The problem at this site is mixed chemistry: a helix displays greasy side chains among charged ones, next to a loop that is similarly varied. A binder has to cover nonpolar surface without stranding charges away from water. The target is PTS sugar transporter subunit IIB from an Elusimicrobiota bacterium, possibly just one domain of it, and the binder is a nanobody. All structures and binding effects here come from calculation, not experiment.

Target: MIIFRVDDRLIHGQVVENWLAAFSINHIVVSSRAVVSDDMRKNIMKFSVPDGVLLDFIDPPDLSKFIFDNKKNYLVLFESLEDVFLSVESGVRIERLNLGGIHYAKGRNFSMGRVVFLSEAERNILKKLIDAGIDVYMQSIPQEASVKLRCDI

Starting nanobody: QVQLVESGGGSVQAGGSLRLSCAASGSTSSIKFMGWFRQAPGKEREGVAALRTADGSAYYADSVKGRFTVSLDNAKNTVYLQMNSLKPEDTALYYCAALVVPRFAGPLAGYFDYWGQGTQVTVSA

A model of the two together, with the target as the first chain:
Amino acid sequence: MIIFRVDDRLIHGQVVENWLAAFSINHIVVSSRAVVSDDMRKNIMKFSVPDGVLLDFIDPPDLSKFIFDNKKNYLVLFESLEDVFLSVESGVRIERLNLGGIHYAKGRNFSMGRVVFLSEAERNILKKLIDAGIDVYMQSIPQEASVKLRCDI
Amino acid sequence: QVQLVESGGGSVQAGGSLRLSCAASGSTSSIKFMGWFRQAPGKEREGVAALRTADGSAYYADSVKGRFTVSLDNAKNTVYLQMNSLKPEDTALYYCAALVVPRFAGPLAGYFDYWGQGTQVTVSA
Repeated sequence: MIIFRVDDRLIHGQVVENWLAAFSINHIVVSSRAVVSDDMRKNIMKFSVPDGVLLDFIDPPDLSKFIFDNKKNYLVLFESLEDVFLSVESGVRIERLNLGGIHYAKGRNFSMGRVVFLSEAERNILKKLIDAGIDVYMQSIPQEASVKLRCDI
Repeated sequence: QVQLVESGGGSVQAGGSLRLSCAASGSTSSIKFMGWFRQAPGKEREGVAALRTADGSAYYADSVKGRFTVSLDNAKNTVYLQMNSLKPEDTALYYCAALVVPRFAGPLAGYFDYWGQGTQVTVSA
């Protein structure tokens, strides 16, 4: 089972711990251009994952070459919509995409709720993903009701 | 509560060496990582080196590997940055930082809970 999620904080606190427990995730794949080039960040993240959970860092264009084991439960974390787009463009098939969090930052003036803020460029990427048939939904934690996004955002 | 005080900054010619110190005080037993960051004028703050306090494992930015060494004196709660073969592009304000609670919040700097005030390093050609 594979869950694809965008979260600009990647692996954090109770939000990620709720997702790991709810779906018995035993393997996290972080697909972020910024992280794969940052050895200090990668090594700090490795020491913060629970025992028994594997952690891999894959550049978004190379994610399509990653071999998923059908006996494992994966959480694939993207840091940004740009990273998702690069993966899809490079051949990753995503049926459903969770928007977990894209927090406010300068230039992210389009709000889609409490935890998703987009720039115009990110909004355009999101429209392209939805137009490509990806089921995009907002859900911060598994206990929360999901909200499906439409092309007319 | 953790307080961090840097020292050892200064001016040096290219090819020279400096040693930065960061004395930690307060709840120091809770520190999981110590790190060095730097910020040049007009640039974003970047990670330089990090050290895991439990086992002394050290990690470096590619731009400083082989030239800089981070180390920890547990008895004095002091982390050091030995900077050798300094280049003009190493000129920056250097910050000490401490990670107490493991969390991930975007860029590397966002993981660190406590920061010093910084010490200036200037490397002339």

Numbering is sequential along each chain, not by an antibody scheme. At the outset, binder F33 in CDR1, A50, R52 and Y59 in CDR2, and several CDR3 residues cover the target helix from M40 to S48, while framework K65 forms a salt bridge with target D39. Each design is compared with the reference, meaning the best design up to that point.

## Design 1: G106R+F112Y

First comes G106R+F112Y, in CDR3, and predicted binding is greatly diminished. In the reference, the G106 backbone hydrogen bonds to target R41 and F112 lies against target I44. The variant cannot be placed reliably, so its contacts are unknown. Arginine could repel R41, and tyrosine could bury a hydroxyl, but the effects can't be separated.

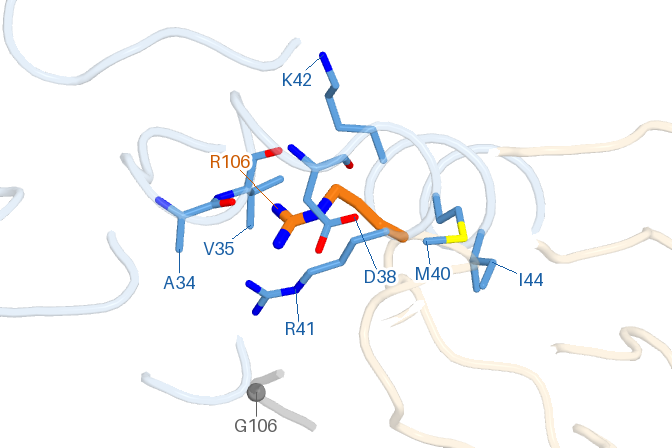
G106R overlaid on the reference pose near target D38, M40 and R41, with the old side chain gray, the new one orange and target residues blue. Here and below, any dashes link polar atoms that lie close in one sampled model; the text goes by what most predictions agree on, which may be fewer bonds.

## Design 2: F33S+F112I

Here's my read on F33S+F112I: probably a large loss in predicted affinity. Both phenylalanines cover target I44, and F33 also reaches target F47. No dependable complex emerges. Serine is small and polar and isoleucine lacks a flat face, so I suspect too little cover remains around I44.

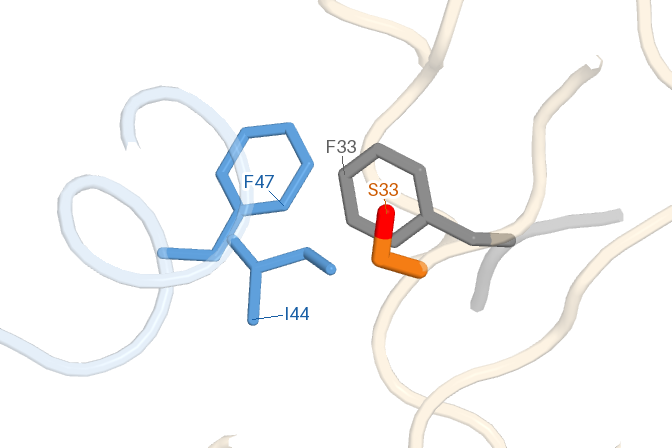
F33S beside target I44 and F47.

## Design 3: R52W+P102T+L108K

Modelled with the target, R52W+P102T+L108K is seemingly a much weaker binder. The original residues meet target F47, S48 and the M40/R41 pair, respectively, and the variant's placement is uncertain. Lysine at 108 is a plausible culprit, bringing positive charge beside R41, though the other substitutions may share the blame.

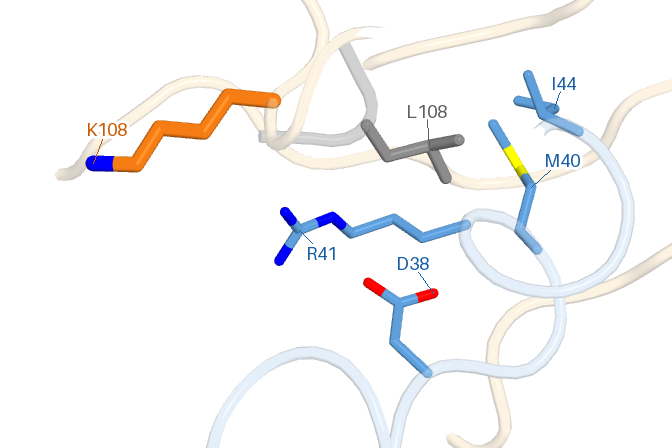
L108K among target D38, M40, R41 and I44.

## Design 4: P102F

With P102F in place, the binder is predicted to outbind the reference. Proline at this CDR3 position contacts only target S48, while phenylalanine also reaches target F47, probably burying more of that ring. Binder Y111 loses target M45 but now leans on and hydrogen bonds to target R41, and binder A50 leaves target M40. This becomes the reference.

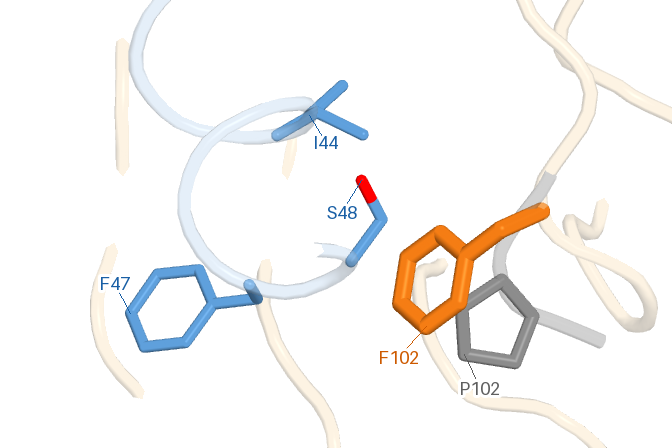
P102F with target I44, F47 and S48.

## Design 5: Y111E

For the Y111E variant, the modelled interface binds far worse. The CDR3 tyrosine offers target R41 both a ring and a hydrogen bond. Glutamate looks like a natural partner for arginine, yet no trustworthy pose results. Presumably opposite charge can't replace the ring, especially with nonpolar target I44 and M45 nearby.

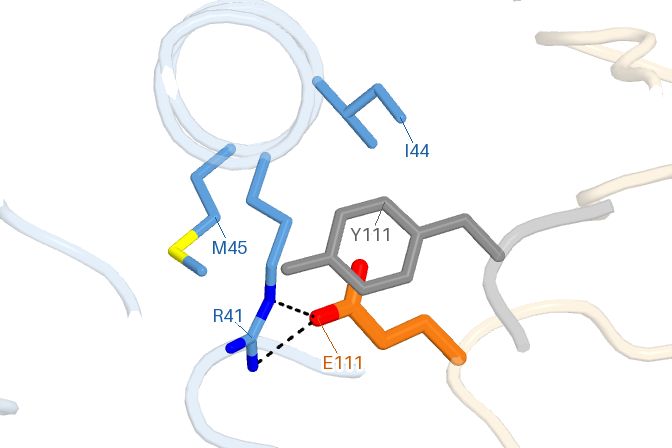
Y111E near target R41, I44 and M45.

## Design 6: Y111N

Next is Y111N, which sharply reduces predicted binding. Asparagine is neutral and can hydrogen bond, but it is much shorter than the tyrosine that rests on target R41, and the binding mode is unresolved. That suggests glutamate's charge isn't the whole story.

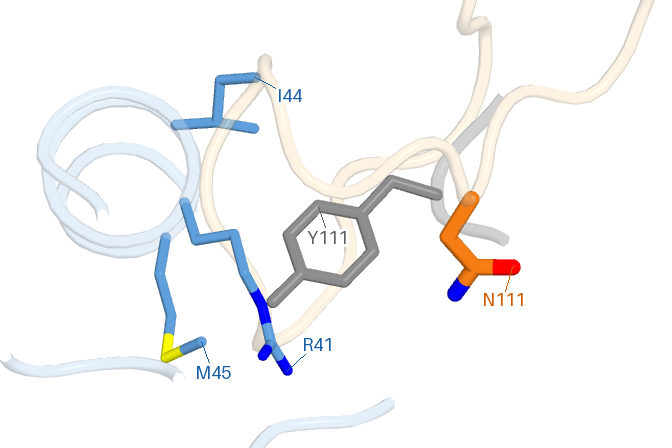
Y111N overlaid on the reference pose near target R41, I44 and M45.

## Design 7: F102G+F104G+A105P

My read on F102G+F104G+A105P is a steep drop in predicted affinity. In the reference, F102 covers target F47 and S48, F104 nestles among target I11, I44, M45 and S48, and A105 grazes target R9. The variant finds no convincing placement, plausibly because CDR3 loses both rings while proline constrains its backbone.

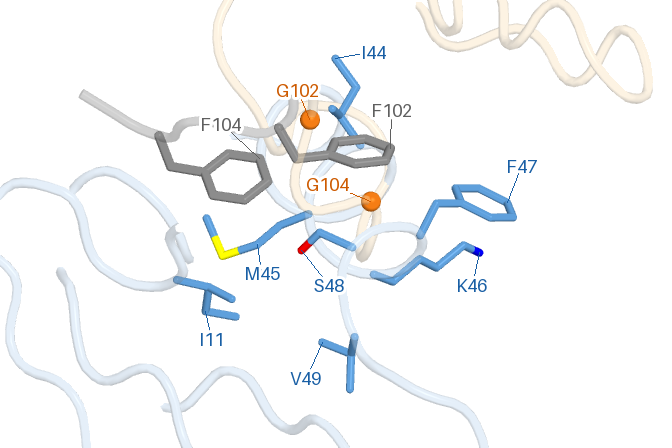
F104G and F102G overlaid on the reference pose near target I11, I44, M45, F47 and S48.

## Design 8: R52S+Y59M+F112I

The R52S+Y59M+F112I variant comes out as a far weaker binder in the model. Binder R52 normally lies against target F47, Y59 against M40 and N43, and F112 against I44. There is no reliable new geometry to inspect. Shrinking or reshaping side chains all along the helix probably spoils the fit, even though methionine and isoleucine are hydrophobic.

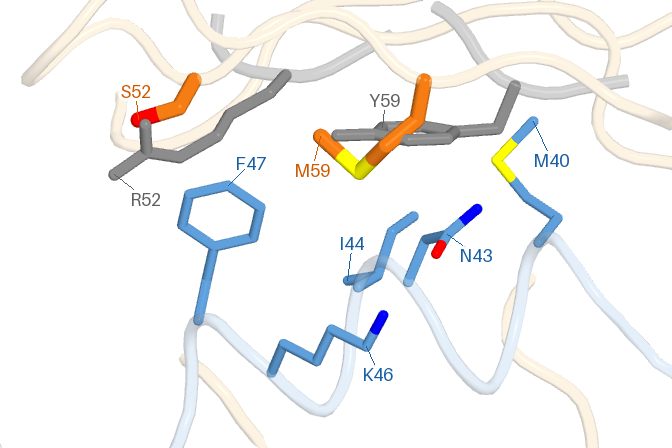
Y59M and R52S near target M40, N43, I44 and F47.

## Design 9: Y111H

With Y111H, the binder is expected to fall far short of the reference. Histidine is aromatic and can hydrogen bond, yet the complex is again poorly defined. Its ring is smaller and more polar than tyrosine's, so together with glutamate and asparagine it points to a need for broad aromatic surface beside target R41.

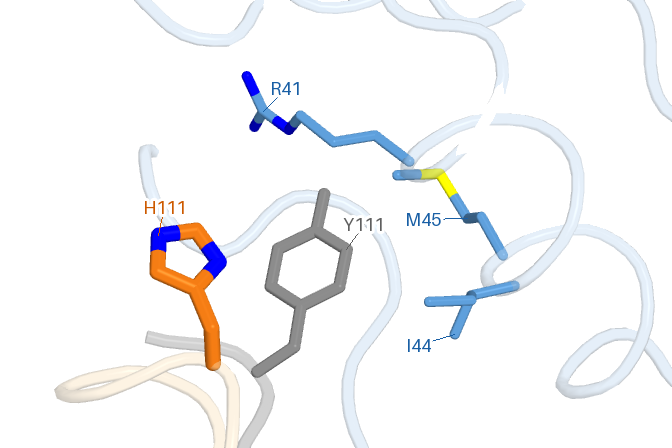
Y111H overlaid on the reference pose near target R41, I44 and M45.

## Design 10: F33L+F104N+A105E

For F33L+F104N+A105E, computed binding is much worse. Leucine trims the ring covering target I44 and F47, and asparagine brings an amide to the greasy spot by target I11 and M45. Glutamate could in principle pair with target R9, but no credible pose supports that. I suspect lost nonpolar contact dominates.

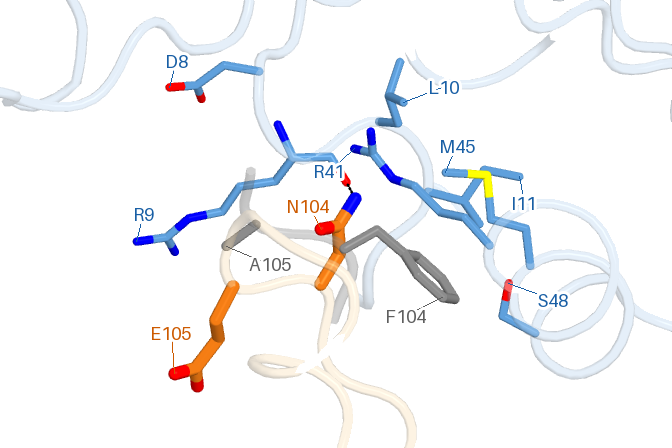
F104N and A105E near target R9, I11, R41, M45 and S48.

## Design 11: R52Y+Y111W

Now consider R52Y+Y111W, which enhances predicted binding. Y52 keeps the contact with target F47, now ring against ring. W111 gives up the hydrogen bond to target R41 but spreads across R41, I44 and M45, which fits the idea that surface matters most here.

Binder A50 gains target I44 and binder Y59 gains target F47, while F104 leaves I44. Neither substitution is isolated, and both enter the reference.

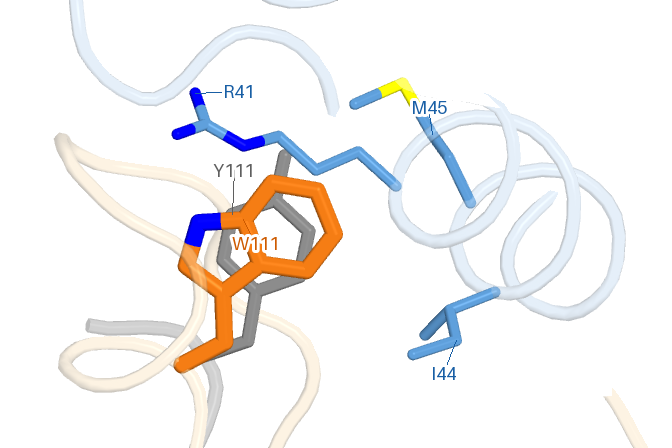
Y111W against target R41, I44 and M45.

## Design 12: F104G

My take on F104G: probably a major loss in modelled affinity. Phenylalanine sits among target I11, M45 and S48, whereas glycine only brushes target R9, L10 and I11. Binder L108 shifts from target R41 to I44, and A50 loses I44. This lone substitution is good evidence that the side chain at 104 anchors CDR3 between the target's loop and helix.

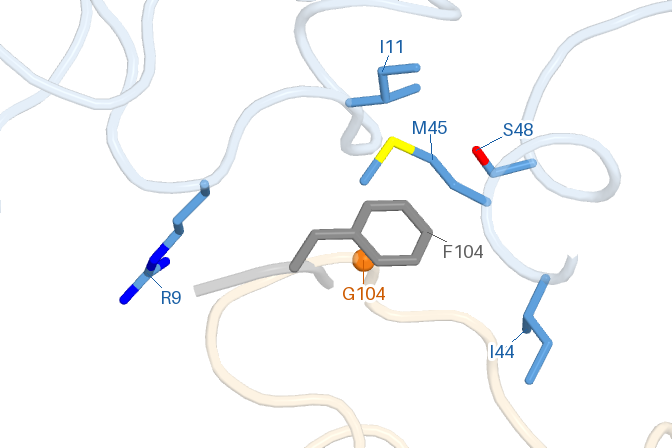
F104G with target R9, I11, I44, M45 and S48.

## Design 13: Y52F+L99P+F104I

In the model, Y52F+L99P+F104I looks like a much weaker binder. Y52F only drops a hydroxyl near target F47. Proline replaces a leucine skimming target I44 and may distort the base of CDR3, while branched isoleucine may fit poorly between target I11 and M45. Without a dependable structure, these remain guesses.

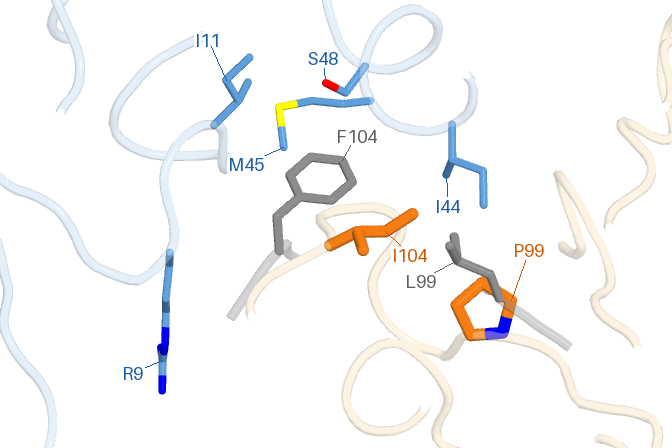
F104I and L99P overlaid on the reference pose near target I11, I44, M45 and S48.

## Design 14: T28I+R103S+G110D

Carrying T28I+R103S+G110D, the binder is predicted to outperform the reference. None of the original residues touches the target consistently, and afterward only S103 comes close, skimming target R9 and I11. However, binder F104 gains a backbone-to-backbone hydrogen bond with R9, and A105 settles against R9.

Removing a positive charge near that arginine may let the loops approach, though credit can't be assigned. All three carry forward.

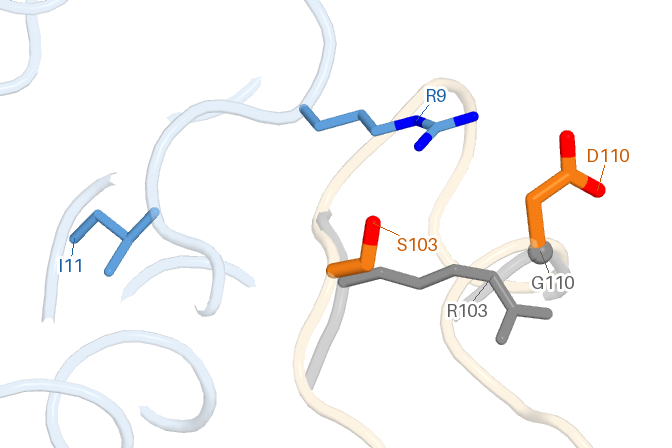
R103S and G110D with target R9 and I11.

## Design 15: F102Y+F104L+P107Y

For F102Y+F104L+P107Y, the interface is computed to bind far worse, and its geometry is uncertain. The substitutions add a hydroxyl by target F47 and S48, remove the ring against target I11 and M45, and add bulk where proline just reaches target R41. Chemically conservative swaps may still misfit, though P107Y alone could be responsible.

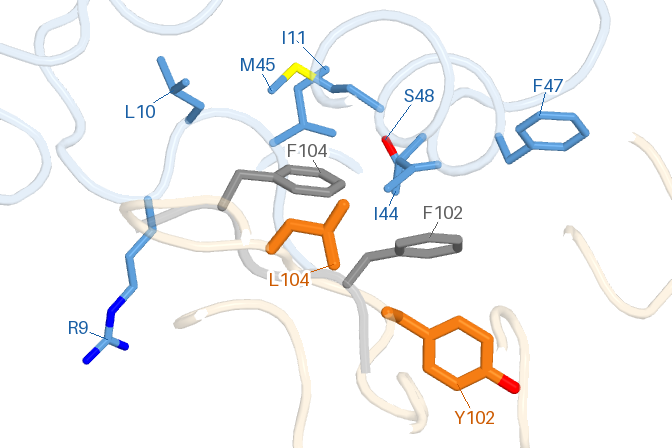
F104L and F102Y overlaid on the reference pose near target I11, M45, F47 and S48.

## Design 16: L99F+F102W

Here we have L99F+F102W, and predicted binding is diminished. F99 makes firmer contact with target I44 than leucine does, and W102 keeps target F47 and S48, but binder F112 loses I44. The larger rings may be crowding out an existing contact instead of adding useful surface.

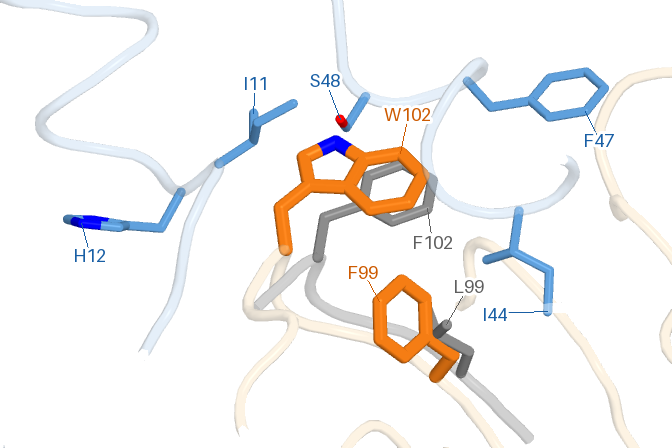
F102W and L99F near target I44, F47 and S48.

## Design 17: A54G+A105G+P107G

I read A54G+A105G+P107G as a probable gain in predicted affinity. Position 54 in CDR2 stays clear of the target, G105 eases off target R9 to graze D8 and R9, and 107 still just reaches target R41. The contacts don't explain the gain, although glycine might relieve backbone strain. This becomes the reference.

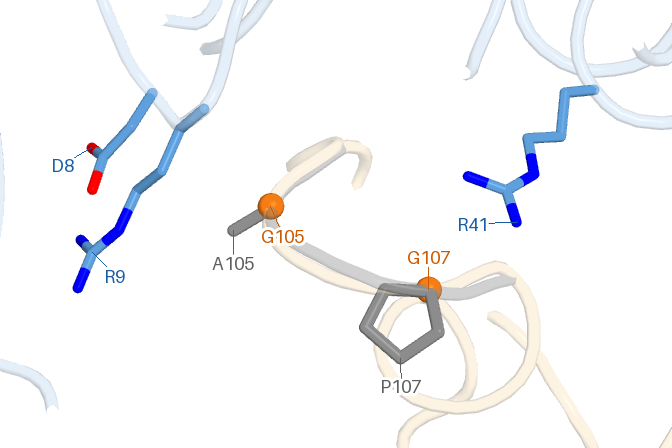
A105G and P107G near target D8, R9 and R41.

## Design 18: S103H+F104M

Modelled in complex, S103H+F104M is seemingly a weaker binder. H103 presses on target R9, which serine only skims. M104 keeps target I11, M45, S48 and the R9 backbone bond, and adds a backbone bond to I11. The backbones of binder G105 and G106 gain hydrogen bonds to target R9 and E79, respectively.

However, position 104 loses its packing against target L10, and F112 loses target I44. The extra hydrogen bonds apparently don't compensate.

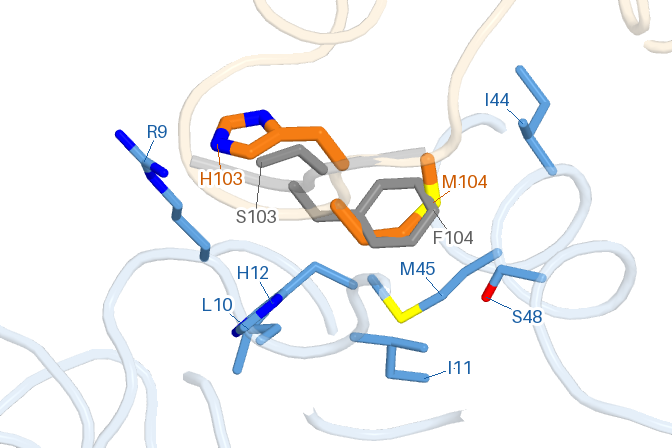
F104M and S103H with target R9, L10, I11, M45 and S48.

## What this target wants

The best design overall is design 17, predicted to bind far better than the start, with a confidently modelled interface. It carries T28I+R52Y+A54G+P102F+R103S+A105G+P107G+G110D+Y111W.

Final nanobody: QVQLVESGGGSVQAGGSLRLSCAASGSISSIKFMGWFRQAPGKEREGVAALYTGDGSAYYADSVKGRFTVSLDNAKNTVYLQMNSLKPEDTALYYCAALVVFSFGGGLADWFDYWGQGTQVTVSA

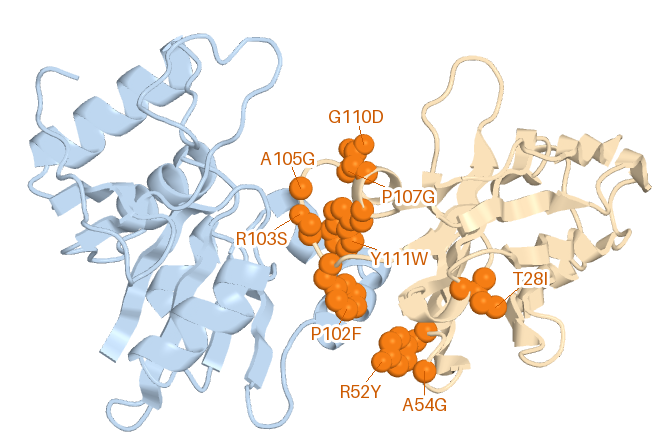
The whole final complex, with the target pale blue, the binder pale orange and side chains that differ from the start as orange spheres.

The predictions favor aromatic cover over the target helix. Binder F33, Y52, Y59 and F102 surround target F47, while F33, A50, W111 and F112 cover target I44, and L108 lies across target M40 and R41.

Single substitutions give the firmest guidance: phenylalanine over proline at 102, a large aromatic at 111, and a substantial side chain at 104. Phenylalanine is the favored choice there, meeting target L10, I11, M45 and S48 while its backbone bonds to R9. Small residues at 103, 105 and 107 also look suitable, although they arrive only in combinations.

The predictions argue against smaller polar residues at 111 and against emptying 104. More tentatively, avoid positive charge near target R9 and R41, and bulk or extra hydrogen bonds that cost F112 its contact with I44. One possible liability remains in the final model: binder D62 sits near the like-charged target D39, and the starting K65 salt bridge is no longer seen.